User: How can a nanobody grip a site that combines an exposed strand, greasy helical side chains and several aspartates? The target is a solute-binding protein family 5 domain-containing protein from Xanthobacter autotrophicus.

Target: MVQFEAHHQRLSREAPASSQGRVSEAKASGFAERAVEGVRVLTLRRDVTWTDGVQTAAIDALLIGPDASFSVVSDADDPADAQADFAQFLPRLIDLVLQTR

Starting nanobody: EVQLQASGGGLVQAGGSLRLSCAASGRIARNAIMAWFRQAPGKEREFVTAIGLGNGRTSYTDSVKGRFTISRDNAKNTVYLEMNSLKPEDTAVYYCATLQVYVWERAGYEELYNYWGQGTQVTVSS

Structure prediction before any mutation:
């Protein structure tokens, strides 16, 4: 299991406690890695059920370049919006990772 | 589509205070970053402060730490910038901007922000 996947599985498991009871369940799935212009882009989907019954979705990403890396979260009520926001910003994020920090 | 309205600027003497507001409309990502940038005459626009709407985390450029406070009211989709102990070098047009993905380590990078308010003038006289 890759470190990125294991880290986010652990965070999802701990979310009820770390949220002080506001999250009833969180689940990480869809782990993927791809290369874009030499940057490693690691992604997963995180689904959250809140204690009031609301459900939300996020894309968690780690972008790893030659000299820098950083984390990105796209979070929306509608999973399609989270994916669209992430896709819209990804080229800018790739450019930023390829610059020095 | 997001639209931002900045307000609250004005003329104030050195040592004075102002409160800026930035109201957002349209779909705002739950964990969006909202930030203030400023541009003084003849200078490039620079980062002032940012807040994460989801987690309330804040960041400030060094020259304003201890004097400026950013806050949020998520129910109104509005952020505020309370500016205290104002100095003549704080004179600038202040712009609010938003970033619909959370990338905190780069919240100061203006090229990531694609929704911008029109700006509000702050003038600090000596």
């Amino acid at each position: 299991m890759v470190q990125f996947e294991a880290h986010h599985q652990r965070l999802s498991r701990e979310a009820p406690a770390s949220s002080q009871g506001r999250v009833s369940e969180a689940k990480a799935s869809g782990f993927a890695e791809r290369a874009v212009e030499g940057v490693r882009v690691l992604t997963l989907r995180r689904d959250v059920t809140w204690t009031d019954g609301v459900q939300t979705a996020a894309i968690d990403a780690l972008l790893i370049g030659p000299d820098a890396s950083f984390s990105v979260v796209s979070d929306a009520d509608d999973p399609a919006d989270a994916q669209a926001d992430f896709a819209q910003f990804l080229p800018r994020l790739i450019d930023l990772v390829l610059q020095t920090r | 589509e997001v639209q931002l309205q900045a307000s609250g600027g004005g003329l104030v003497q050195a040592g004075g205070s102002l409160r800026l507001s930035c109201a957002a409309s349209g779909r705002i990502a739950r964990n969006a970053i909202m930030a203030w940038f400023r541009q003084a005459p003849g200078k490039e626009r620079e980062f002032v402060t940012a807040i994460g709407l989801g987690n309330g985390r804040t960041s400030y450029t060094d020259s304003v730490k201890g004097r400026f406070t950013i806050s949020r009211d998520n129910a109104k989709n509005t952020v505020y910038l309370e500016m205290n102990s104002l100095k003549p070098e704080d004179t600038a047009v202040y712009y609010c901007a938003t970033l619909q993905v959370y990338v905190w380590e780069r919240a100061g990078y203006e090229e990531l922000y694609n929704y911008w308010g029109q700006g509000t003038q702050v003038t600090v006289s000596s």

Reply: It must pair with backbone and cover nonpolar surface without stranding charges. Initially, the nanobody's CDR1 loop meets the aspartates, while CDR3 lies against the strand and helix. All structures and binding outcomes here are computed, with no measurements behind them. Numbering is sequential along each chain, and each mutant is compared with the working design, the best nanobody so far.

User: Is predicted binding lower or higher with tyrosine in place of Arg30 and tryptophan in place of Tyr109? Arg30 contacts target Thr56, Asp75 and Asp77; Tyr109 touches target Leu96.

Reply: Lower. Trp109 still touches that leucine, but Tyr30 only grazes target Asp75. Losing arginine's backbone hydrogen bond there and its salt bridge to target Asp77 probably matters.

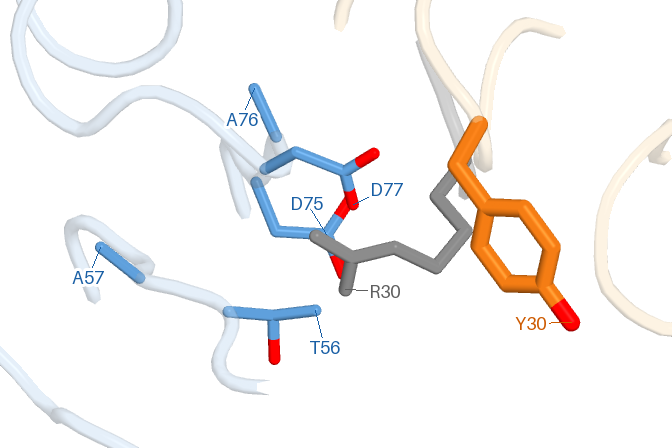
Tyrosine (orange) in place of Arg30 (gray), near target Thr56, Asp75 and Asp77 (blue). Dashes in these pictures mark polar contacts in a single prediction; the text follows the consensus of the predictions, so the two can differ.

User: Do leucine in place of Arg27 and valine in place of Tyr109 improve or worsen binding? Arg27 forms salt bridges with target Asp81 and Asp85; Tyr109 meets target Leu96.

Reply: They greatly worsen predicted binding, and no reliable pose emerges. Leucine cannot pair with acids, a plausible cause, though the smaller valine may contribute.

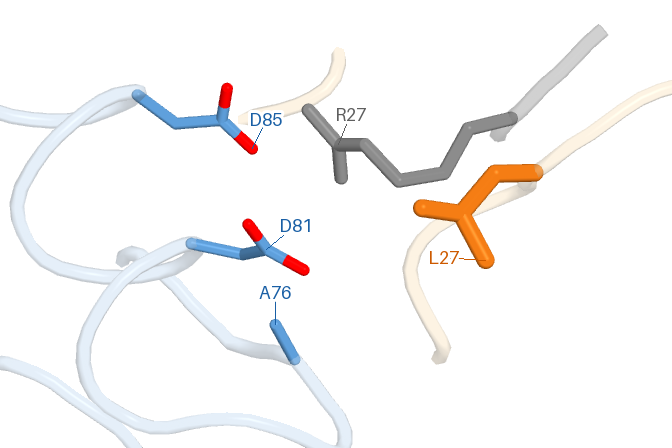
Leucine in place of Arg27, near target Asp81 and Asp85.

User: Arg30 reaches target Asp77, Leu99 touches target Phe89, and Val103 nestles among target Phe70, Val72 and Leu93. Glutamine in place of Arg30, methionine in place of Leu99 and tyrosine in place of Val103 would impair recognition. True?

Reply: True, predicted recognition suffers severely. The nanobody's placement is uncertain, so lost charge and crowding by tyrosine are only possible explanations.

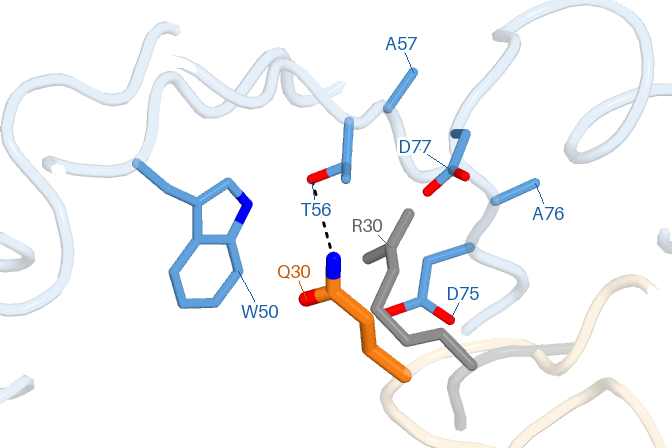
Glutamine in place of Arg30, near target Thr56, Asp75 and Asp77.

User: Glu105 grazes target Phe70 and Ser71, and Glu111 grazes target Arg92, Leu96 and Gln99. Classify methionine in place of Glu105 with threonine in place of Glu111: enhancing, neutral or detrimental?

Reply: Neutral for predicted affinity, so the starting design stays. Met105 finds no stable partner, and Thr111 makes a backbone hydrogen bond to target Arg92. Both positions seem peripheral.

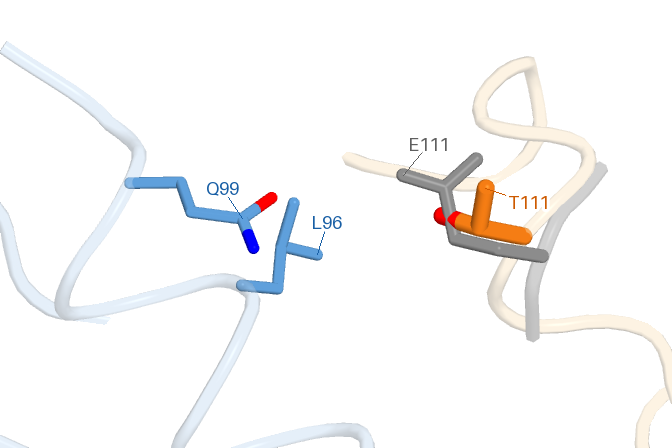
Threonine in place of Glu111, near target Leu96 and Gln99.

User: Is binding lower or higher with isoleucine in place of both Val101 and Val103, plus leucine in place of Arg106? Val101 touches target Val72, Ser74, Asp85 and Phe89; the other two share target Phe70.

Reply: Predicted binding is higher, and this becomes the working design. Ile101 trades target Asp85 for Phe86, Ile103 keeps valine's partners, and Leu106 adds target Leu96. Fuller nonpolar coverage probably helps, although no single mutation can take credit.

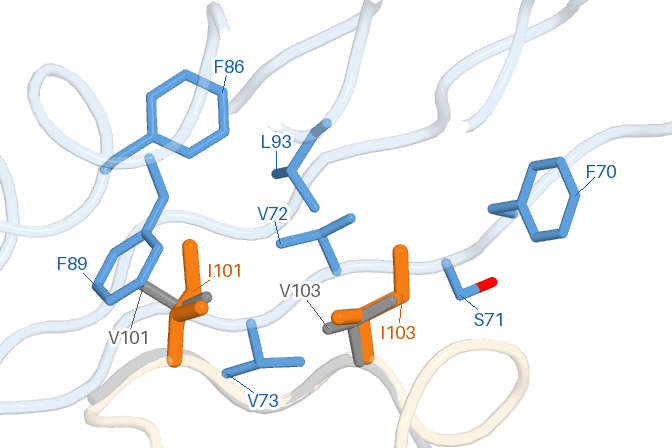
Isoleucine in place of Val101 and Val103, near target Phe70, Val72, Phe86 and Phe89.

User: Arg30 now bonds with target Thr56 and Asp75, while Ile103 touches target Phe70, Val72 and Leu93. Do tyrosine in place of Arg30 and lysine in place of Ile103 improve or worsen binding?

Reply: They sharply worsen modelled binding, leaving no dependable pose. Burying lysine's charge among greasy residues is probably costly, as is removing a salt bridge.

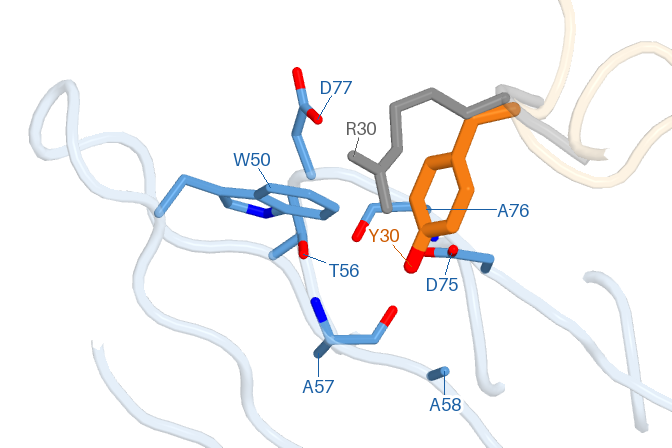
Tyrosine in place of Arg30, overlaid on the earlier design's pose near target Thr56 and Asp75.

User: Tyr102 rests against target Val73 and pairs with its backbone. Alanine in place of Tyr102, with lysine in place of Arg30 beside target Thr56 and Asp75, would impair recognition. True?

Reply: True, and the predicted loss is large. Ala102 keeps the backbone bond without the packing, and Lys30 touches target Thr56 without a salt bridge. Preserving charge and backbone pairing appears insufficient.

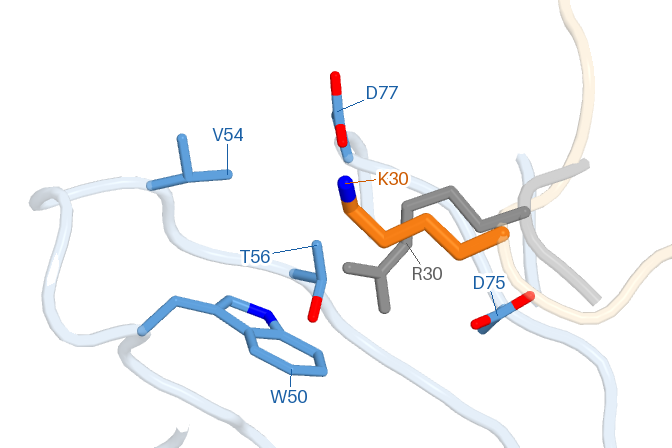
Lysine in place of Arg30, near target Thr56 and Asp75.

User: How would you classify histidine in place of that same Arg30, with asparagine in place of Leu112, which lies against target Arg92, Leu93 and Leu96?

Reply: Detrimental to predicted affinity. His30 contacts target Trp50, Thr56 and Asp75 but forms no salt bridge. Asn112 hydrogen-bonds to target Arg92, probably a poor exchange for leucine's nonpolar packing.

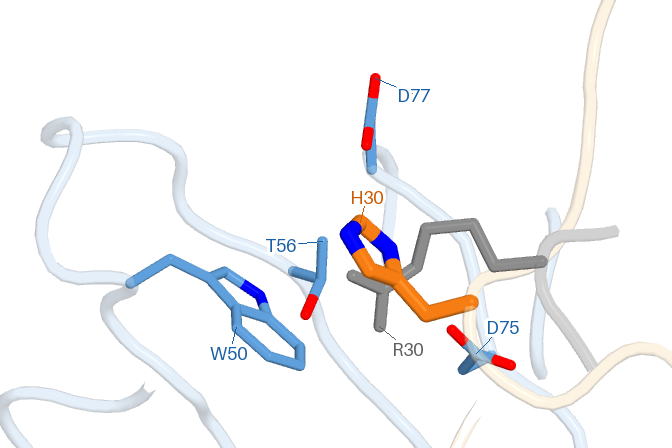
Histidine in place of Arg30, near target Trp50, Thr56 and Asp75.

User: Is binding lower or higher with proline in place of Ala29 and glutamate in place of Gly108? Ala29 brushes target Asp75; Gly108 has no lasting partner.

Reply: Higher, by prediction, and both mutations carry forward. Pro29 settles against target Asp75, which gains hydrogen bonds from binder Arg30 and Asn31 but loses its salt bridge. Proline may steady the loop. Glu108 makes no stable contact, so any contribution from it is unexplained.

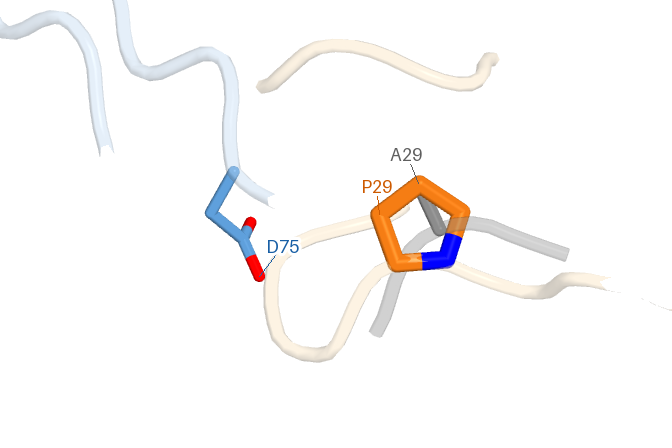
Proline in place of Ala29, beside target Asp75.

User: Do tyrosine in place of Pro29 and arginine in place of Asn114 improve or worsen binding? The old residues touch target Asp75 and Phe89, respectively.

Reply: They greatly worsen expected binding. Tyr29 adds target Ala76, and Arg114 bonds with target Asp85 and Gln88, but binder Arg27 loses its bridge to that aspartate. The arginines may compete, and the loop may miss proline's rigidity.

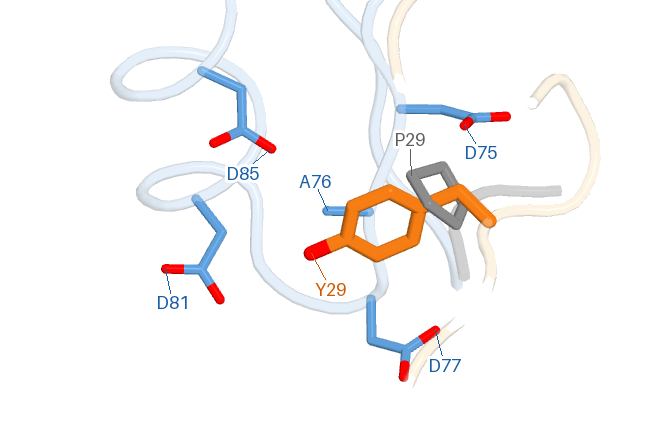
Tyrosine in place of Pro29, near target Asp75, Ala76 and Asp85.

User: Arg30 now leans on target Trp50 and Thr56, and Leu106 on target Leu96. Serine in place of Arg30 and arginine in place of Leu106 would impair recognition. True?

Reply: True, predicted recognition falls steeply. Ser30 hydrogen-bonds to target Asp75 but loses arginine's packing, while Arg106 shifts to target Phe70. Reduced coverage at both positions is a likely cause.

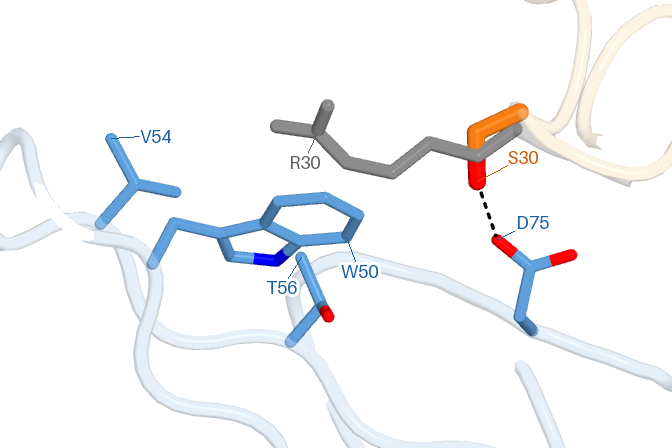
Serine in place of Arg30, near target Trp50, Thr56 and Asp75.

User: Classify valine in place of Arg27, which meets target Asp81 and Asp85, with glutamine in place of Tyr102, the partner of target Val73.

Reply: Strongly detrimental to computed affinity, with no trustworthy pose. Removing both a charge pair and an aromatic ring could loosen both loops.

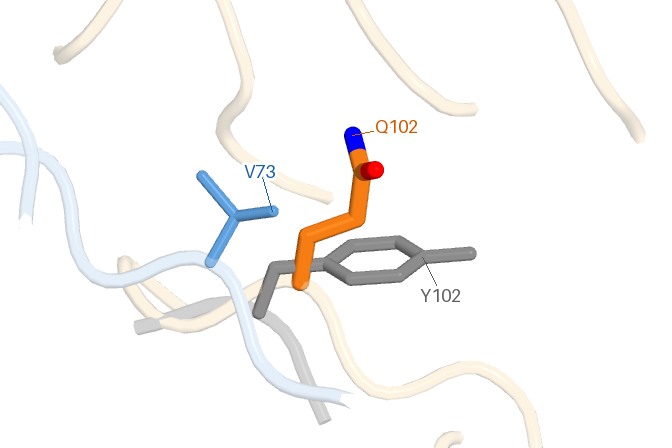
Glutamine in place of Tyr102, beside target Val73.

User: Is binding lower or higher with valine in place of Ile103 and aspartate in place of Glu111? Ile103 touches target Phe70, Val72 and Leu93; Glu111 now has a backbone hydrogen bond to target Arg92.

Reply: Predicted binding is higher, making this the working design. Val103 keeps target Phe70 and Val72 but loses Leu93, and Asp111 only skims target Arg92. These contacts do not explain the gain.

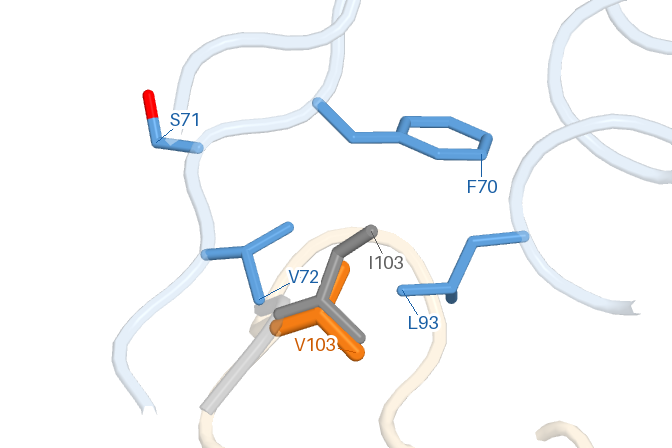
Valine in place of Ile103, near target Phe70, Val72 and Leu93.

User: Does tyrosine in place of both Pro29 and Arg30 improve or worsen binding? Together they cover target Trp50, Thr56 and Asp75.

Reply: It worsens predicted binding severely. Tyr29 touches target Asp75 and Ala76, and Tyr30 reaches target Arg22 and Trp50. Binder Arg27 abandons target Asp81 and Asp85 for Asp77, suggesting that the rings displace the loop.

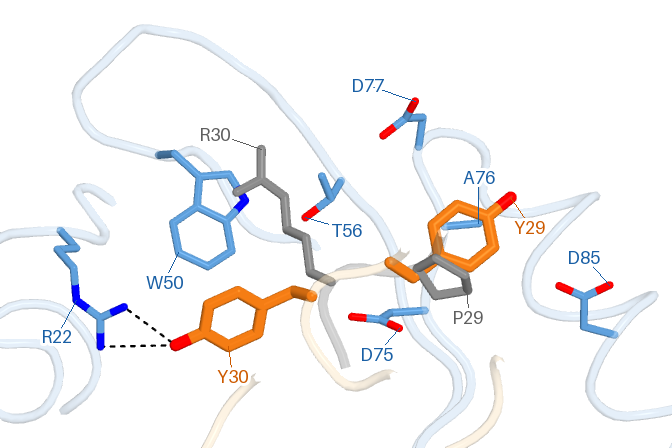
Tyrosine in place of Pro29 and Arg30, near target Arg22, Trp50 and Asp75.

User: Leu99 touches target Phe89, Tyr102 target Val73, and Leu112 target Phe89, Arg92 and Leu96. Asparagine in place of Leu99, with phenylalanine in place of both Tyr102 and Leu112, would impair recognition. True?

Reply: True, according to the prediction. Asn99 and Phe102 keep their partners, but Phe112 loses steady contact, and CDR1 loses backbone bonds to target Asp75. A ring may fit poorly where leucine meets the helix.

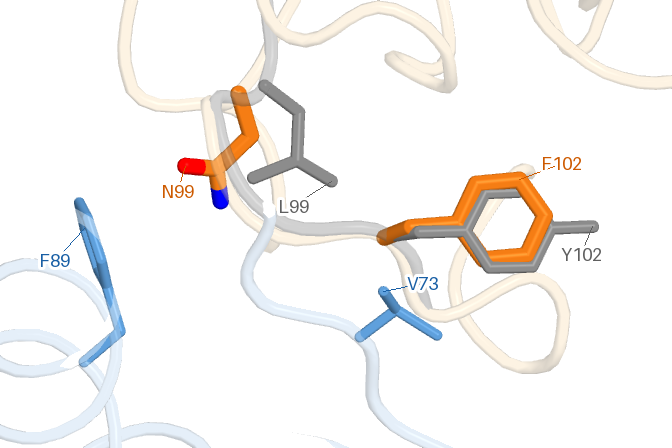
Phenylalanine in place of Tyr102 and asparagine in place of Leu99, near target Val73 and Phe89.

User: Classify phenylalanine in place of Tyr102 with aspartate in place of Glu105. The old residues touch target Val73 and Phe70, respectively.

Reply: Neutral for modelled affinity, so neither is kept. Both contacts persist. Tyrosine's hydroxyl looks dispensable, which points to the other mutations as the previous mutant's problem.

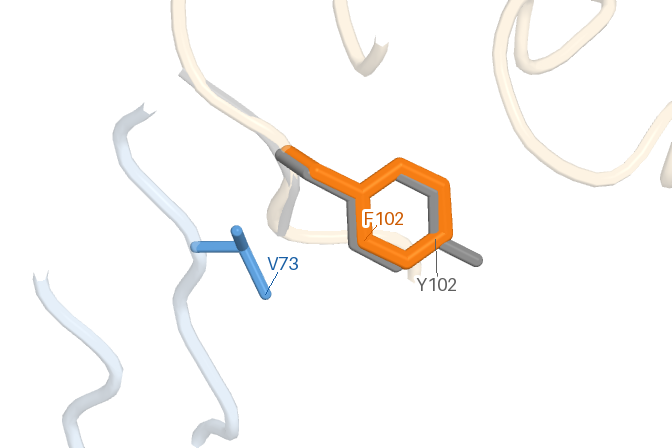
Phenylalanine in place of Tyr102, beside target Val73.

User: Is binding lower or higher with threonine in place of Arg27, valine in place of Trp104 and phenylalanine in place of Leu106? Arg27 pairs with target Asp85, Trp104 brushes target Ser71, and Leu106 spans target Phe70 and Leu96.

Reply: Predicted binding is lower. Phe106 adds target Leu93 and Val97, but Thr27 and Val104 hold no steady contacts. The missing salt bridge may outweigh the extra packing.

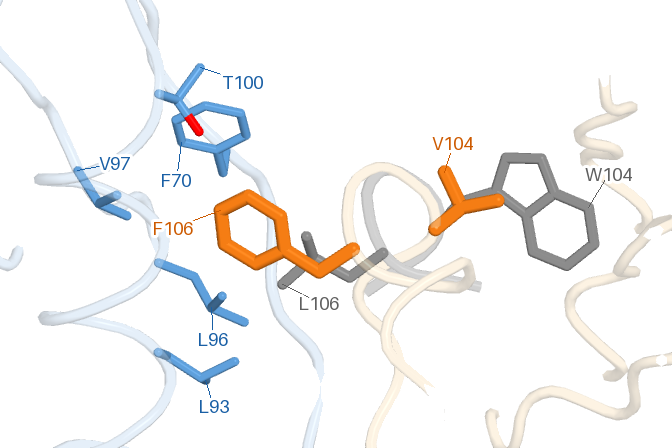
Phenylalanine in place of Leu106 and valine in place of Trp104, near target Phe70, Leu93 and Leu96.

User: Do methionine in place of Arg30, glutamate in place of Ile101 and leucine in place of Tyr102 improve or worsen binding? Arg30 meets target Trp50, Thr56 and Asp75; the others cover target Val73, Ser74 and Phe89.

Reply: They drastically worsen expected binding, and the pose is unresolved. Glutamate probably suits this largely nonpolar patch poorly, though all three mutations could contribute.

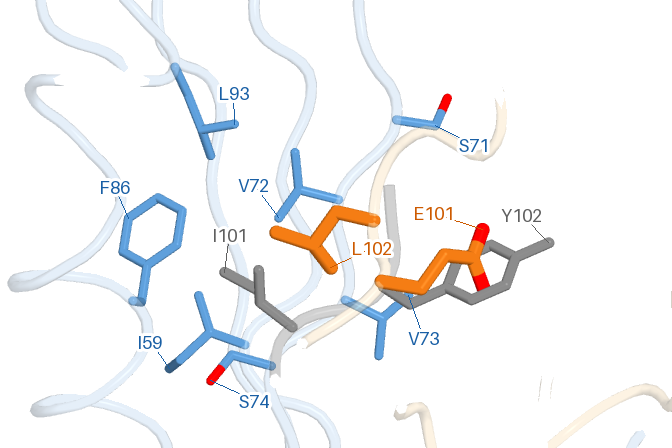
Leucine in place of Tyr102 and glutamate in place of Ile101, overlaid on the earlier design's pose near target Val73, Ser74 and Phe86.

User: Gln100 skims target Asp85 and Phe89, while Leu112 covers target Phe89, Arg92 and Leu96. Aspartate in place of Gln100 and tyrosine in place of Leu112 would impair recognition. True?

Reply: True, with a large predicted loss. Asp100 has no stable partner, and Tyr112 retains only target Arg92. Repulsion from target Asp85 and an oversized ring are both plausible causes.

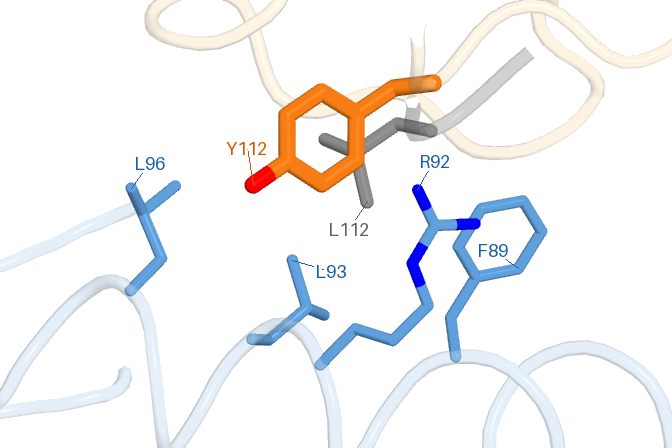
Tyrosine in place of Leu112, near target Phe89, Arg92 and Leu96.

User: Which design comes out best overall?

Reply: The working design, with this sequence: EVQLQASGGGLVQAGGSLRLSCAASGRIPRNAIMAWFRQAPGKEREFVTAIGLGNGRTSYTDSVKGRFTISRDNAKNTVYLEMNSLKPEDTAVYYCATLQIYVWELAEYEDLYNYWGQGTQVTVSS

It carries proline in place of Ala29, isoleucine in place of Val101, leucine in place of Arg106, glutamate in place of Gly108 and aspartate in place of Glu111, with position 103 back to valine. Its predicted binding is far better than the starting design's, and its interface is modelled with confidence.

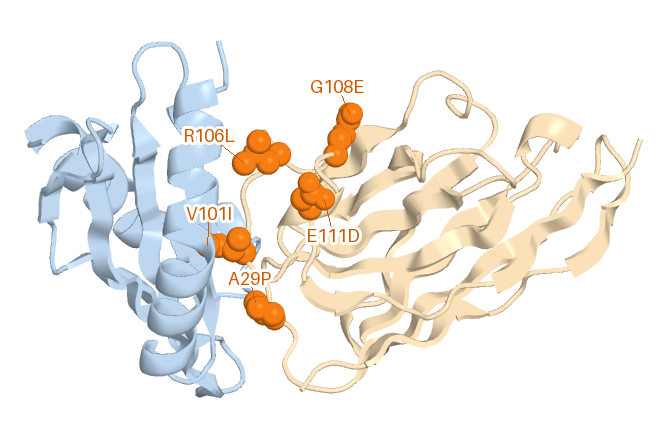
The final complex, with the target pale blue, the binder pale orange and side chains differing from the start as orange spheres.

User: What does this target want from a binder?

Reply: In CDR1, the predictions favor Arg27 facing target Asp81 and Asp85, Arg30 against target Trp50 and Thr56, and Pro29 and Asn31 around target Asp75. Every mutant replacing either arginine fares worse, although each also carries other mutations.

In CDR3, they favor an aromatic residue at 102, pairing with and covering target Val73. Around it, moderately sized aliphatic side chains at binder positions 101, 103, 106 and 112 suit the surface formed by target Phe70, Val72, Phe89 and Leu96. Binder positions 105 and 111 look more tolerant.

The predictions argue against charge at binder position 101 or 103, tyrosine at 29 or 103, and rings or asparagine at 112. Extra contacts seem a poor bargain when they cost the arginines their partners or uncover the nonpolar helix face.